User: The target is a DUF1844 domain-containing protein from Desulfurella.
Target: MTFEEFILSVAGGAYVQLGIVEDPFDNTKKIDLDMAKASIELLEMLKEKTKNNLTKDEQDLIDSIIYDLNEKYNEKQNKQVRQ
Starting nanobody, numbered sequentially along its chain: QVQLVESGGGLVQAGGSLRLSCTASGYNFRFLPLAWYRQAPGKERELVAAINIMGYADYADSVKGRFTISRDNTKNTVSLQMDSLKPEDTAVYYCNARKVISSTRPPEQFWGQGTQVTVSS

The predicted pose of the binder on its target:
Amino acid sequence: MTFEEFILSVAGGAYVQLGIVEDPFDNTKKIDLDMAKASIELLEMLKEKTKNNLTKDEQDLIDSIIYDLNEKYNEKQNKQVRQ
Amino acid sequence: QVQLVESGGGLVQAGGSLRLSCTASGYNFRFLPLAWYRQAPGKERELVAAINIMGYADYADSVKGRFTISRDNTKNTVSLQMDSLKPEDTAVYYCNARKVISSTRPPEQFWGQGTQVTVSS
């Protein structure tokens, strides 16, 4: 398993937890902001523990993923507050 | 440093279709979030569609079900398939890329030159 494969796996889980990805067999989308935040914090911890050990591509990947997940998290959090 | 070149605009009758294309260079395309914006005369530029690095797309409500954004990482292209075009879709369409510099700073944005889409009634 490469660093890229692991990051994308964690990110995929976070997108499910944000309700962006659904299970095609049961057509459910559930938002679990606590679990989504935990997944983002895992990626941030991994970024810190791997500091100065990443290739440029690996660094760009994890930064892009964390940025996108935080943006999506904030959007979903704002919608939940309106309810 | 990121360079974007649009193509595929033109004149089309209402109900017709167009496919816009944008080729990116100067950075690793796989890691660029991409979007299409449009600006009609006298209006603010608005987001039409966006696609992230994992291929998840978002659309403005006004184009949902009619427009499809897609990316081809082997050709470094992002495309916008526009079906069931209406006169209200008439605008200059801009390709946009967001280069993430860090997870905590705003991304650097890059824009193409724009391509005109005109939908006649």
The structures and binding effects discussed here are all computed estimates, and only experiments could confirm them. The first mutant is Tyr27Phe, in CDR1. What does it do?

Expert: It is predicted to weaken binding, so the starting nanobody stays the working design. Its Tyr27 hydrogen-bonds to the target's Asp60 and lies against it. Phe27 keeps the aromatic ring but has no hydroxyl, and the model does not place it with confidence. The likely cost is that lost polar partner for an acidic residue.

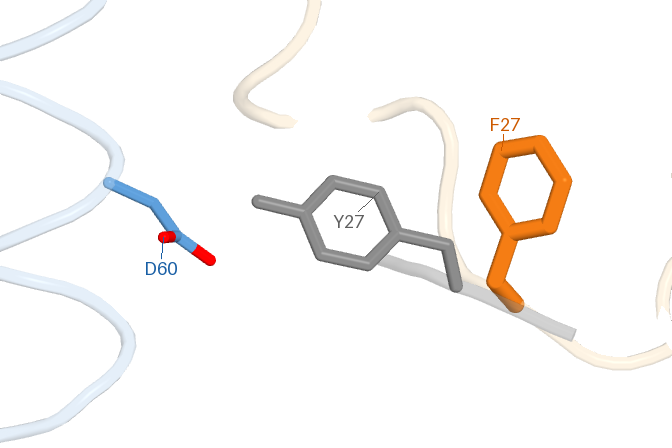
Tyr27Phe, with the old side chain in gray, the new one in orange and the target's Asp60 in blue. These views use one predicted model apiece and draw its polar contacts as dashes; only those that persist from model to model count as bonds in the text.

User: Next, in CDR3, Ser102Asp. Does an acid help there?

Expert: Predicted binding is essentially unchanged, and the working design stays as it was. Ser102 only grazes the target's Asp63 and Tyr67. Asp102 forms a salt bridge with the target's Lys47, a natural match of opposite charges. Why that brings no predicted gain is not clear from the contacts.

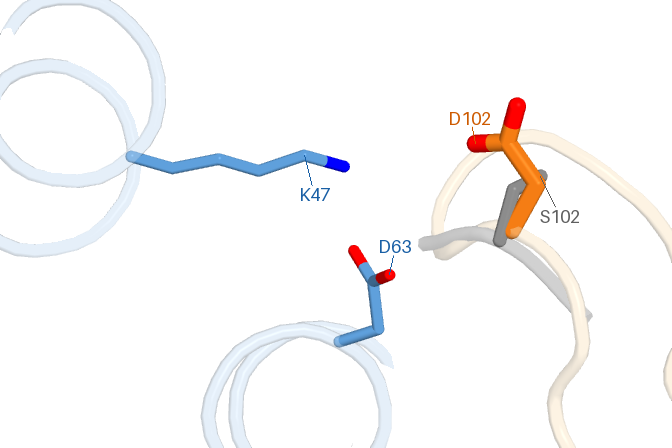
Ser102Asp, shown with the target's Lys47 and Asp63.

User: Back in CDR1, what about Asn28Met?

Expert: This change is predicted to impair binding severely, so Asn28 is kept. Asn28 makes only slight contact with the target's Asp57, and Met28 has no reliably modelled position. Met is nonpolar, which probably suits the surroundings of an acidic residue less well than Asn's polar amide. Still, so light a contact does not readily explain so large a drop.

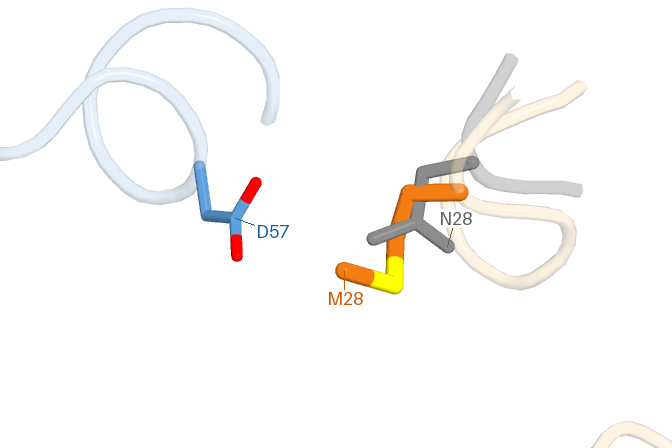
Asn28Met, shown with the target's Asp57.

User: Arg98His, at the start of the CDR3 contacts: how does it fare?

Expert: Predicted binding is weaker, and Arg98 remains in the working design. Arg98 forms a salt bridge with the target's Glu71. His is shorter and often uncharged at neutral pH, so it is probably a poorer partner for that acid. The model gives His98 no dependable placement.

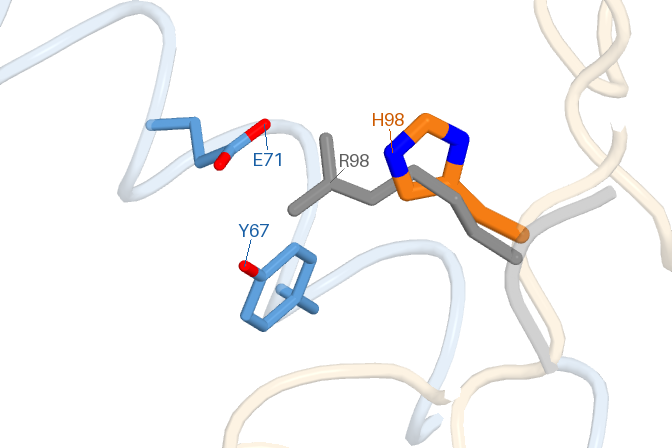
Arg98His, shown with the target's Tyr67 and Glu71.

User: Now a double mutant, Phe31Gly + Asn52Gln, spanning CDR1 and CDR2. What happens?

Expert: The pair is predicted to diminish binding greatly, and neither change is carried forward. In the working design, Phe31 lies against the target's Asp57, Asp60 and Leu61, while Asn52 hydrogen-bonds to the target's Asp68. Neither replacement is confidently placed. Gly has no side chain to fill Phe's space, which probably hurts, but the two changes came together and their shares cannot be separated.

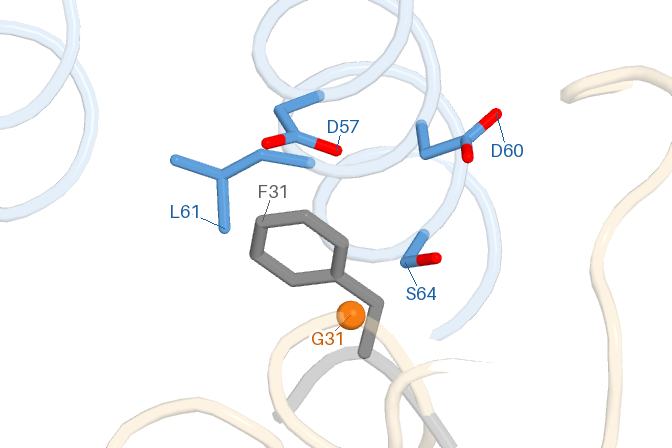
Phe31Gly, shown with the target's Asp57, Asp60, Leu61 and Ser64.

User: Another pair: Tyr56Arg in CDR2 + Val100Ile in CDR3. What is the outcome?

Expert: Predicted binding is much weaker, so Tyr56 and Val100 both stay. Tyr56 sits against the target's Tyr15 and Val21; Val100 contacts its Asp63, Ser64 and Tyr67. Both new side chains are modelled without confidence. A charged Arg is probably a poor match for the largely nonpolar patch at Tyr15 and Val21. Val100Ile is a much milder swap, but this mutant cannot show whether it is harmless.

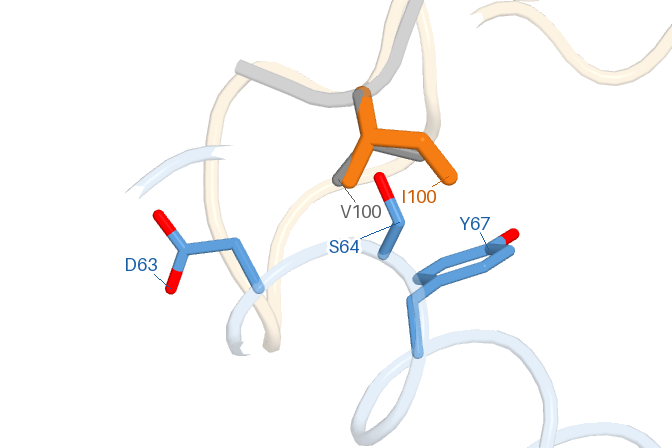
Val100Ile, shown with the target's Asp63, Ser64 and Tyr67.

User: Asn28 again, this time as Asn28Asp. How does an acid do?

Expert: It is predicted to impair binding, and the working design keeps Asn28. Asp28 puts a negative charge close to the target's Asp57, also negative, and that repulsion is the likely problem. The nanobody's Arg30 gains a salt bridge with Asp57 in this model, but evidently not enough to compensate.

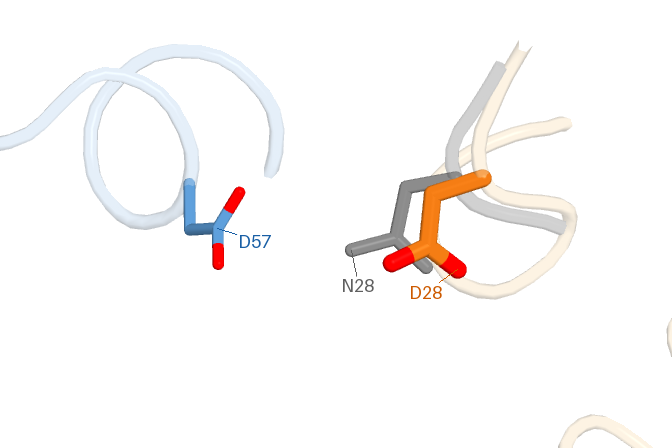
Asn28Asp, shown with the target's Asp57.

User: In CDR2, what does Met54Tyr do?

Expert: It is predicted to weaken binding by a wide margin, so Met54 stays. Met54 rests against the target's Tyr15 and Ile65. Tyr54 is bulkier and more rigid, and the model cannot settle it confidently. A plausible reading is that the site accommodates a slim, flexible nonpolar chain better than a broad ring.

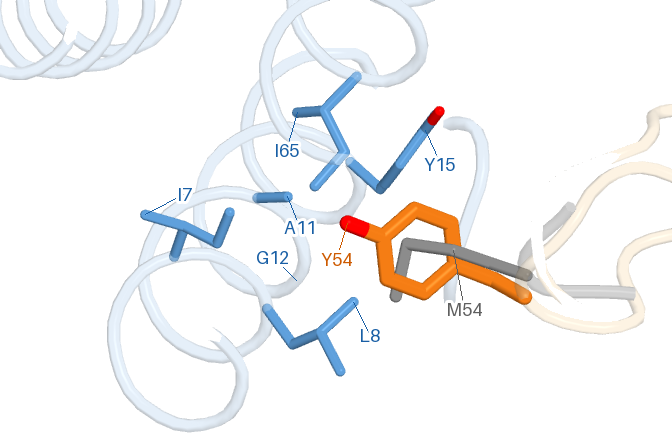
Met54Tyr, shown with the target's Ile7, Leu8, Ala11, Gly12, Tyr15 and Ile65.

User: Ser103Arg, in CDR3, swaps a small side chain for a long charged one. What is predicted?

Expert: Predicted binding stays about level, and Ser103 is retained. Ser103 hydrogen-bonds to the target's Lys47 and touches its Ile66. Arg103 still touches Ile66, reaches Glu44 and Asn70, and forms a salt bridge with Glu44. Elsewhere on the nanobody, Tyr27 gains contact with the target's Lys56, Phe31 with Glu4 and Leu32 with Asp60, while Val100 loses Ser64. The new contacts probably replace what is lost without adding a net benefit.

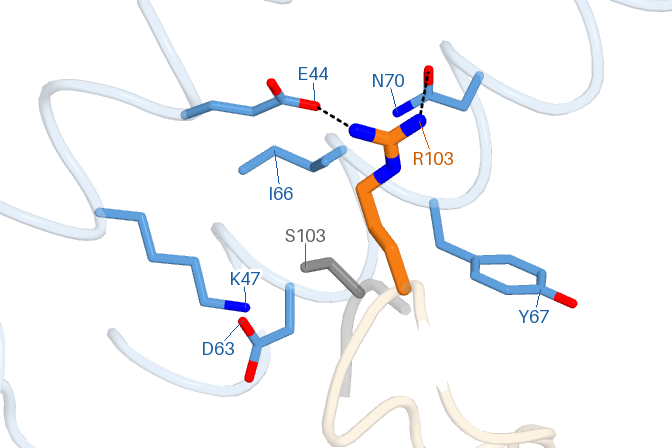
Ser103Arg, shown with the target's Glu44, Lys47, Asp63, Ile66, Tyr67 and Asn70.

User: Two CDR1 neighbours change together: Tyr27Met + Asn28Ile. Where does that leave binding?

Expert: It is predicted to diminish binding strongly, and both original residues remain. Tyr27 offers a hydrogen bond to the target's Asp60, and Asn28 lightly touches its Asp57. Met27 and Ile28 are nonpolar, and neither has a trustworthy modelled position. Losing polar character beside two acids is the probable difficulty, though the pair does not reveal which change costs more.

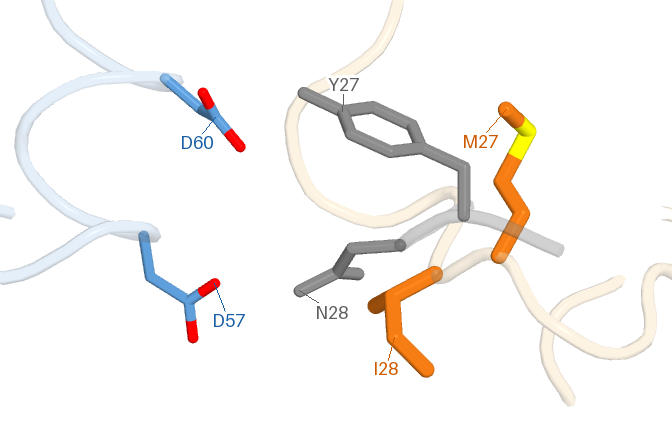
Tyr27Met + Asn28Ile, shown with the target's Asp57 and Asp60.

User: What about Arg105Leu, further along CDR3?

Expert: Predicted binding hardly moves, so the working design is left alone. Arg105 has only marginal contact with the target's Tyr67, and Leu105 has the same. With so little interaction on either side of the change, a neutral result is unsurprising.

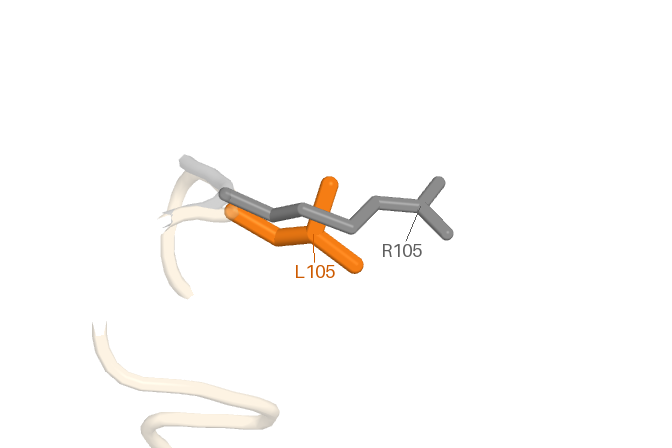
Arg105Leu, with no target residue close enough to be drawn.

User: And Pro33Leu, in CDR1?

Expert: This change is predicted to improve binding, and Leu33 enters the working design. Pro33 has no lasting contact with the target. Leu33 reaches the target's Tyr67 and Asp68, and the nanobody's Ile53 also gains contact with Ser64. The added nonpolar contact, particularly with the Tyr67 ring, is a likely source of the gain.

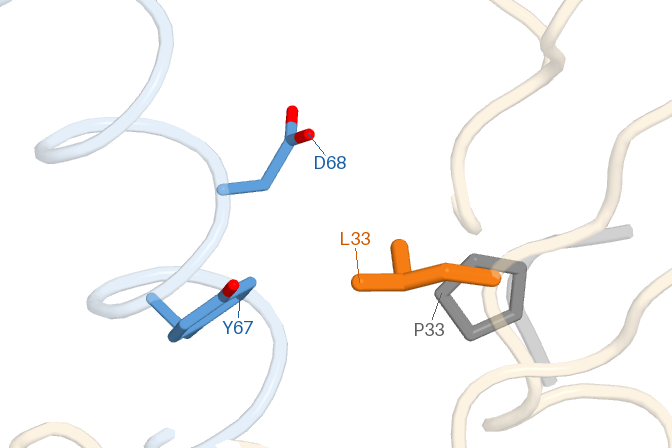
Pro33Leu, shown with the target's Tyr67 and Asp68.

User: With Leu33 in place, how does Tyr56Ser in CDR2 do?

Expert: Predicted binding is weaker, so the working design keeps Tyr56 alongside Leu33. Tyr56 lies against the target's Tyr15 and Val21. Ser56 is small and polar, and only skims Ile20 and Val21. The shortfall probably reflects lost nonpolar contact.

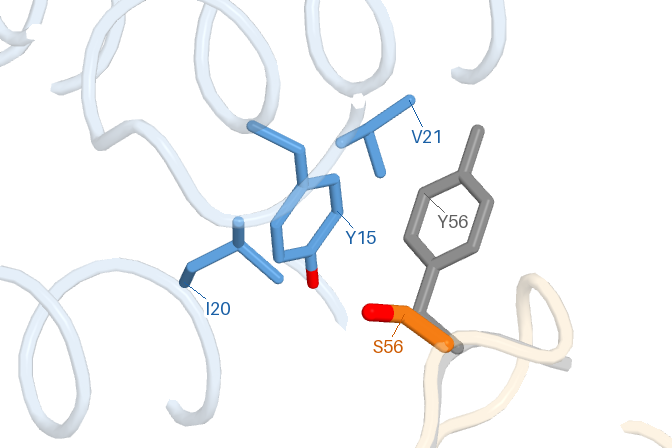
Tyr56Ser, shown with the target's Tyr15, Ile20 and Val21.

User: Met54 returns as Met54Thr. Does a smaller side chain work?

Expert: It is predicted to impair binding, and Met54 holds its place. In the current model, Met54 sits against the target's Leu8, Tyr15 and Ile65. Thr54 is near the same three residues but makes only faint contact. It is shorter and more polar than Met, so it probably fills this nonpolar site less well.

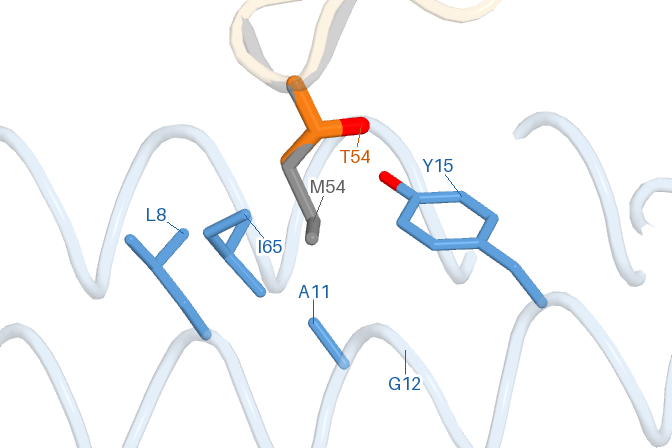
Met54Thr, shown with the target's Leu8, Ala11, Gly12, Tyr15 and Ile65.

User: Next come two adjacent CDR2 changes, Gly55Ala + Tyr56Ile. What do they do together?

Expert: Together they are predicted to strengthen binding, and both join Leu33 in the working design. Position 55 has no stable target contact before or after. Ile56 keeps the contacts that Tyr56 made with the target's Tyr15 and Val21, and the nanobody's Asn52 now packs against Asp68. Ile is a compact nonpolar fit for that patch, but the gain belongs to the pair; nothing here isolates either change.

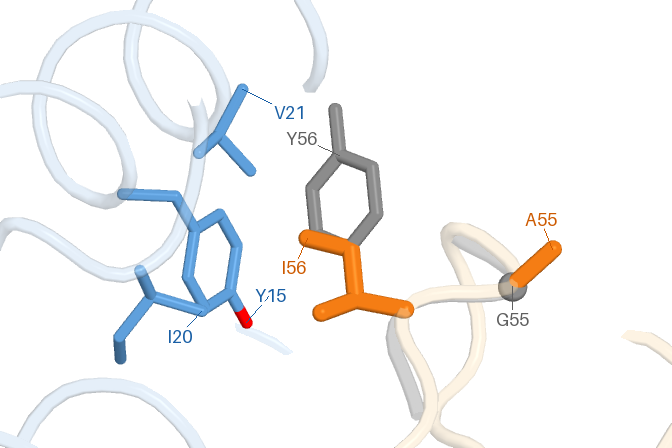
Gly55Ala + Tyr56Ile, shown with the target's Tyr15, Ile20 and Val21.

User: Arg30Ala in CDR1 + Val100Lys in CDR3: what is the result?

Expert: The combination is predicted to weaken binding drastically, so neither change is adopted. Arg30 forms a salt bridge with the target's Glu4, which the uncharged Ala30 cannot make. Val100 contacts the target's Asp63, Ser64 and Tyr67; Lys100 is longer and charged. Neither new residue is placed reliably. Losing the Glu4 partner probably contributes, but the blame cannot be divided.

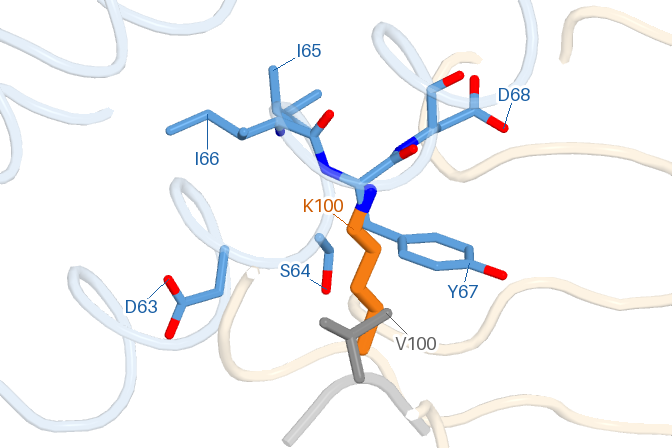
Val100Lys laid onto the earlier design's pose, shown with the target's Asp63, Ser64, Ile65, Ile66, Tyr67 and Asp68.

User: Then Arg98Lys + Val100Leu, both in CDR3. These look conservative; are they?

Expert: Not by this estimate: predicted binding is far weaker, and Arg98 and Val100 stay. Arg98 pairs with the target's Glu71, while Val100 packs near Asp63, Ser64 and Tyr67. Lys98 keeps the positive charge and Leu100 stays nonpolar, yet neither is confidently positioned. The contacts do not explain the size of the loss or which change drives it.

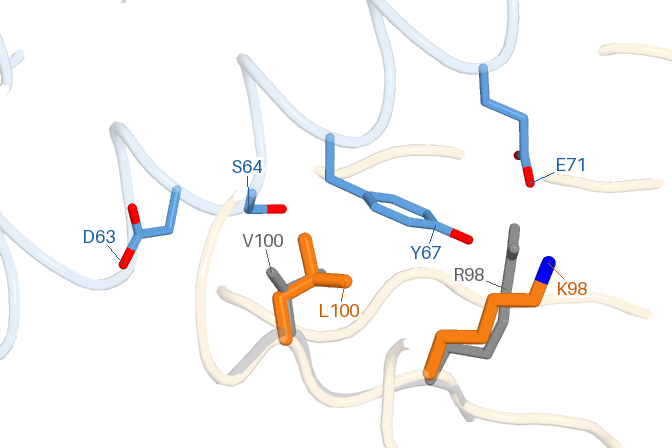
Arg98Lys + Val100Leu, shown with the target's Asp63, Ser64, Tyr67 and Glu71.

User: Ser102Asp comes up again, now with Leu33, Ala55 and Ile56 present. What is predicted this time?

Expert: In this setting it is predicted to boost binding, and Asp102 is carried forward. Ser102 barely meets the target's Asp63. Asp102 forms a salt bridge with Lys47, though it also sits near the like-charged Asp63. Neighbouring Ser103 gains a backbone hydrogen bond to Asp63 and packs against Asp63 and Tyr67. Those extra contacts may help tip the balance, but why the earlier background showed no gain remains uncertain.

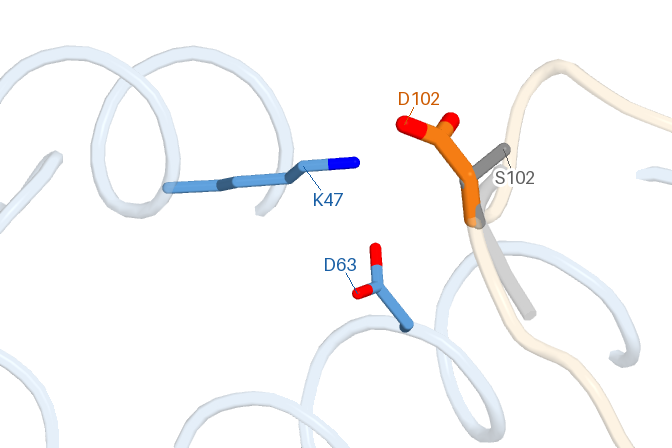
Ser102Asp, shown with the target's Lys47 and Asp63.

User: Which design is best overall?

Expert: The working design after that change: Pro33Leu + Gly55Ala + Tyr56Ile + Ser102Asp relative to the start. Its predicted binding is far stronger than the starting nanobody's, and its modelled interface is confident.
Best design: QVQLVESGGGLVQAGGSLRLSCTASGYNFRFLLLAWYRQAPGKERELVAAINIMAIADYADSVKGRFTISRDNTKNTVSLQMDSLKPEDTAVYYCNARKVIDSTRPPEQFWGQGTQVTVSS

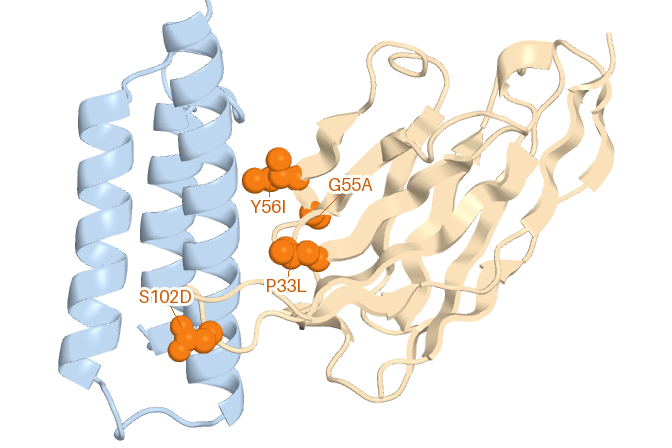
The whole complex, with the target in pale blue, the nanobody in pale orange and the side chains that differ from the start as orange spheres.

User: So what does this target want from a binder?

Expert: The predictions favor a nonpolar core ringed by matched polar and charged contacts.

For the core, they favor Met at 54, against the target's Leu8, Tyr15 and Ile65; both bulky Tyr and short, polar Thr do worse. Position 56 needs a nonpolar surface for Tyr15 and Val21: Ser falls short, while Ile does well alongside Ala55. Leu33 adds useful contact with Tyr67 and Asp68. Keeping Phe31 and Val100 is the cautious choice, since every mutant changing them loses heavily, but always with a second change involved.

Around that core, the target's acids call for suitable partners. Tyr27 serves Asp60 better than Phe. Asn28 is best left alone near Asp57, where added negative charge or a nonpolar Met is unfavorable. Arg98 suits Glu71 better than His. Arg30 pairs with Glu4 and Asn52 with Asp68, though neither has been tested alone.

Lys47 welcomes an acid at 102, but the benefit appears to depend on the rest of the design. Positions 103 and 105 are more tolerant: Arg103 and Leu105 are both roughly neutral. Above all, avoid putting negative charge beside Asp57, or giving up nonpolar contact around Tyr15.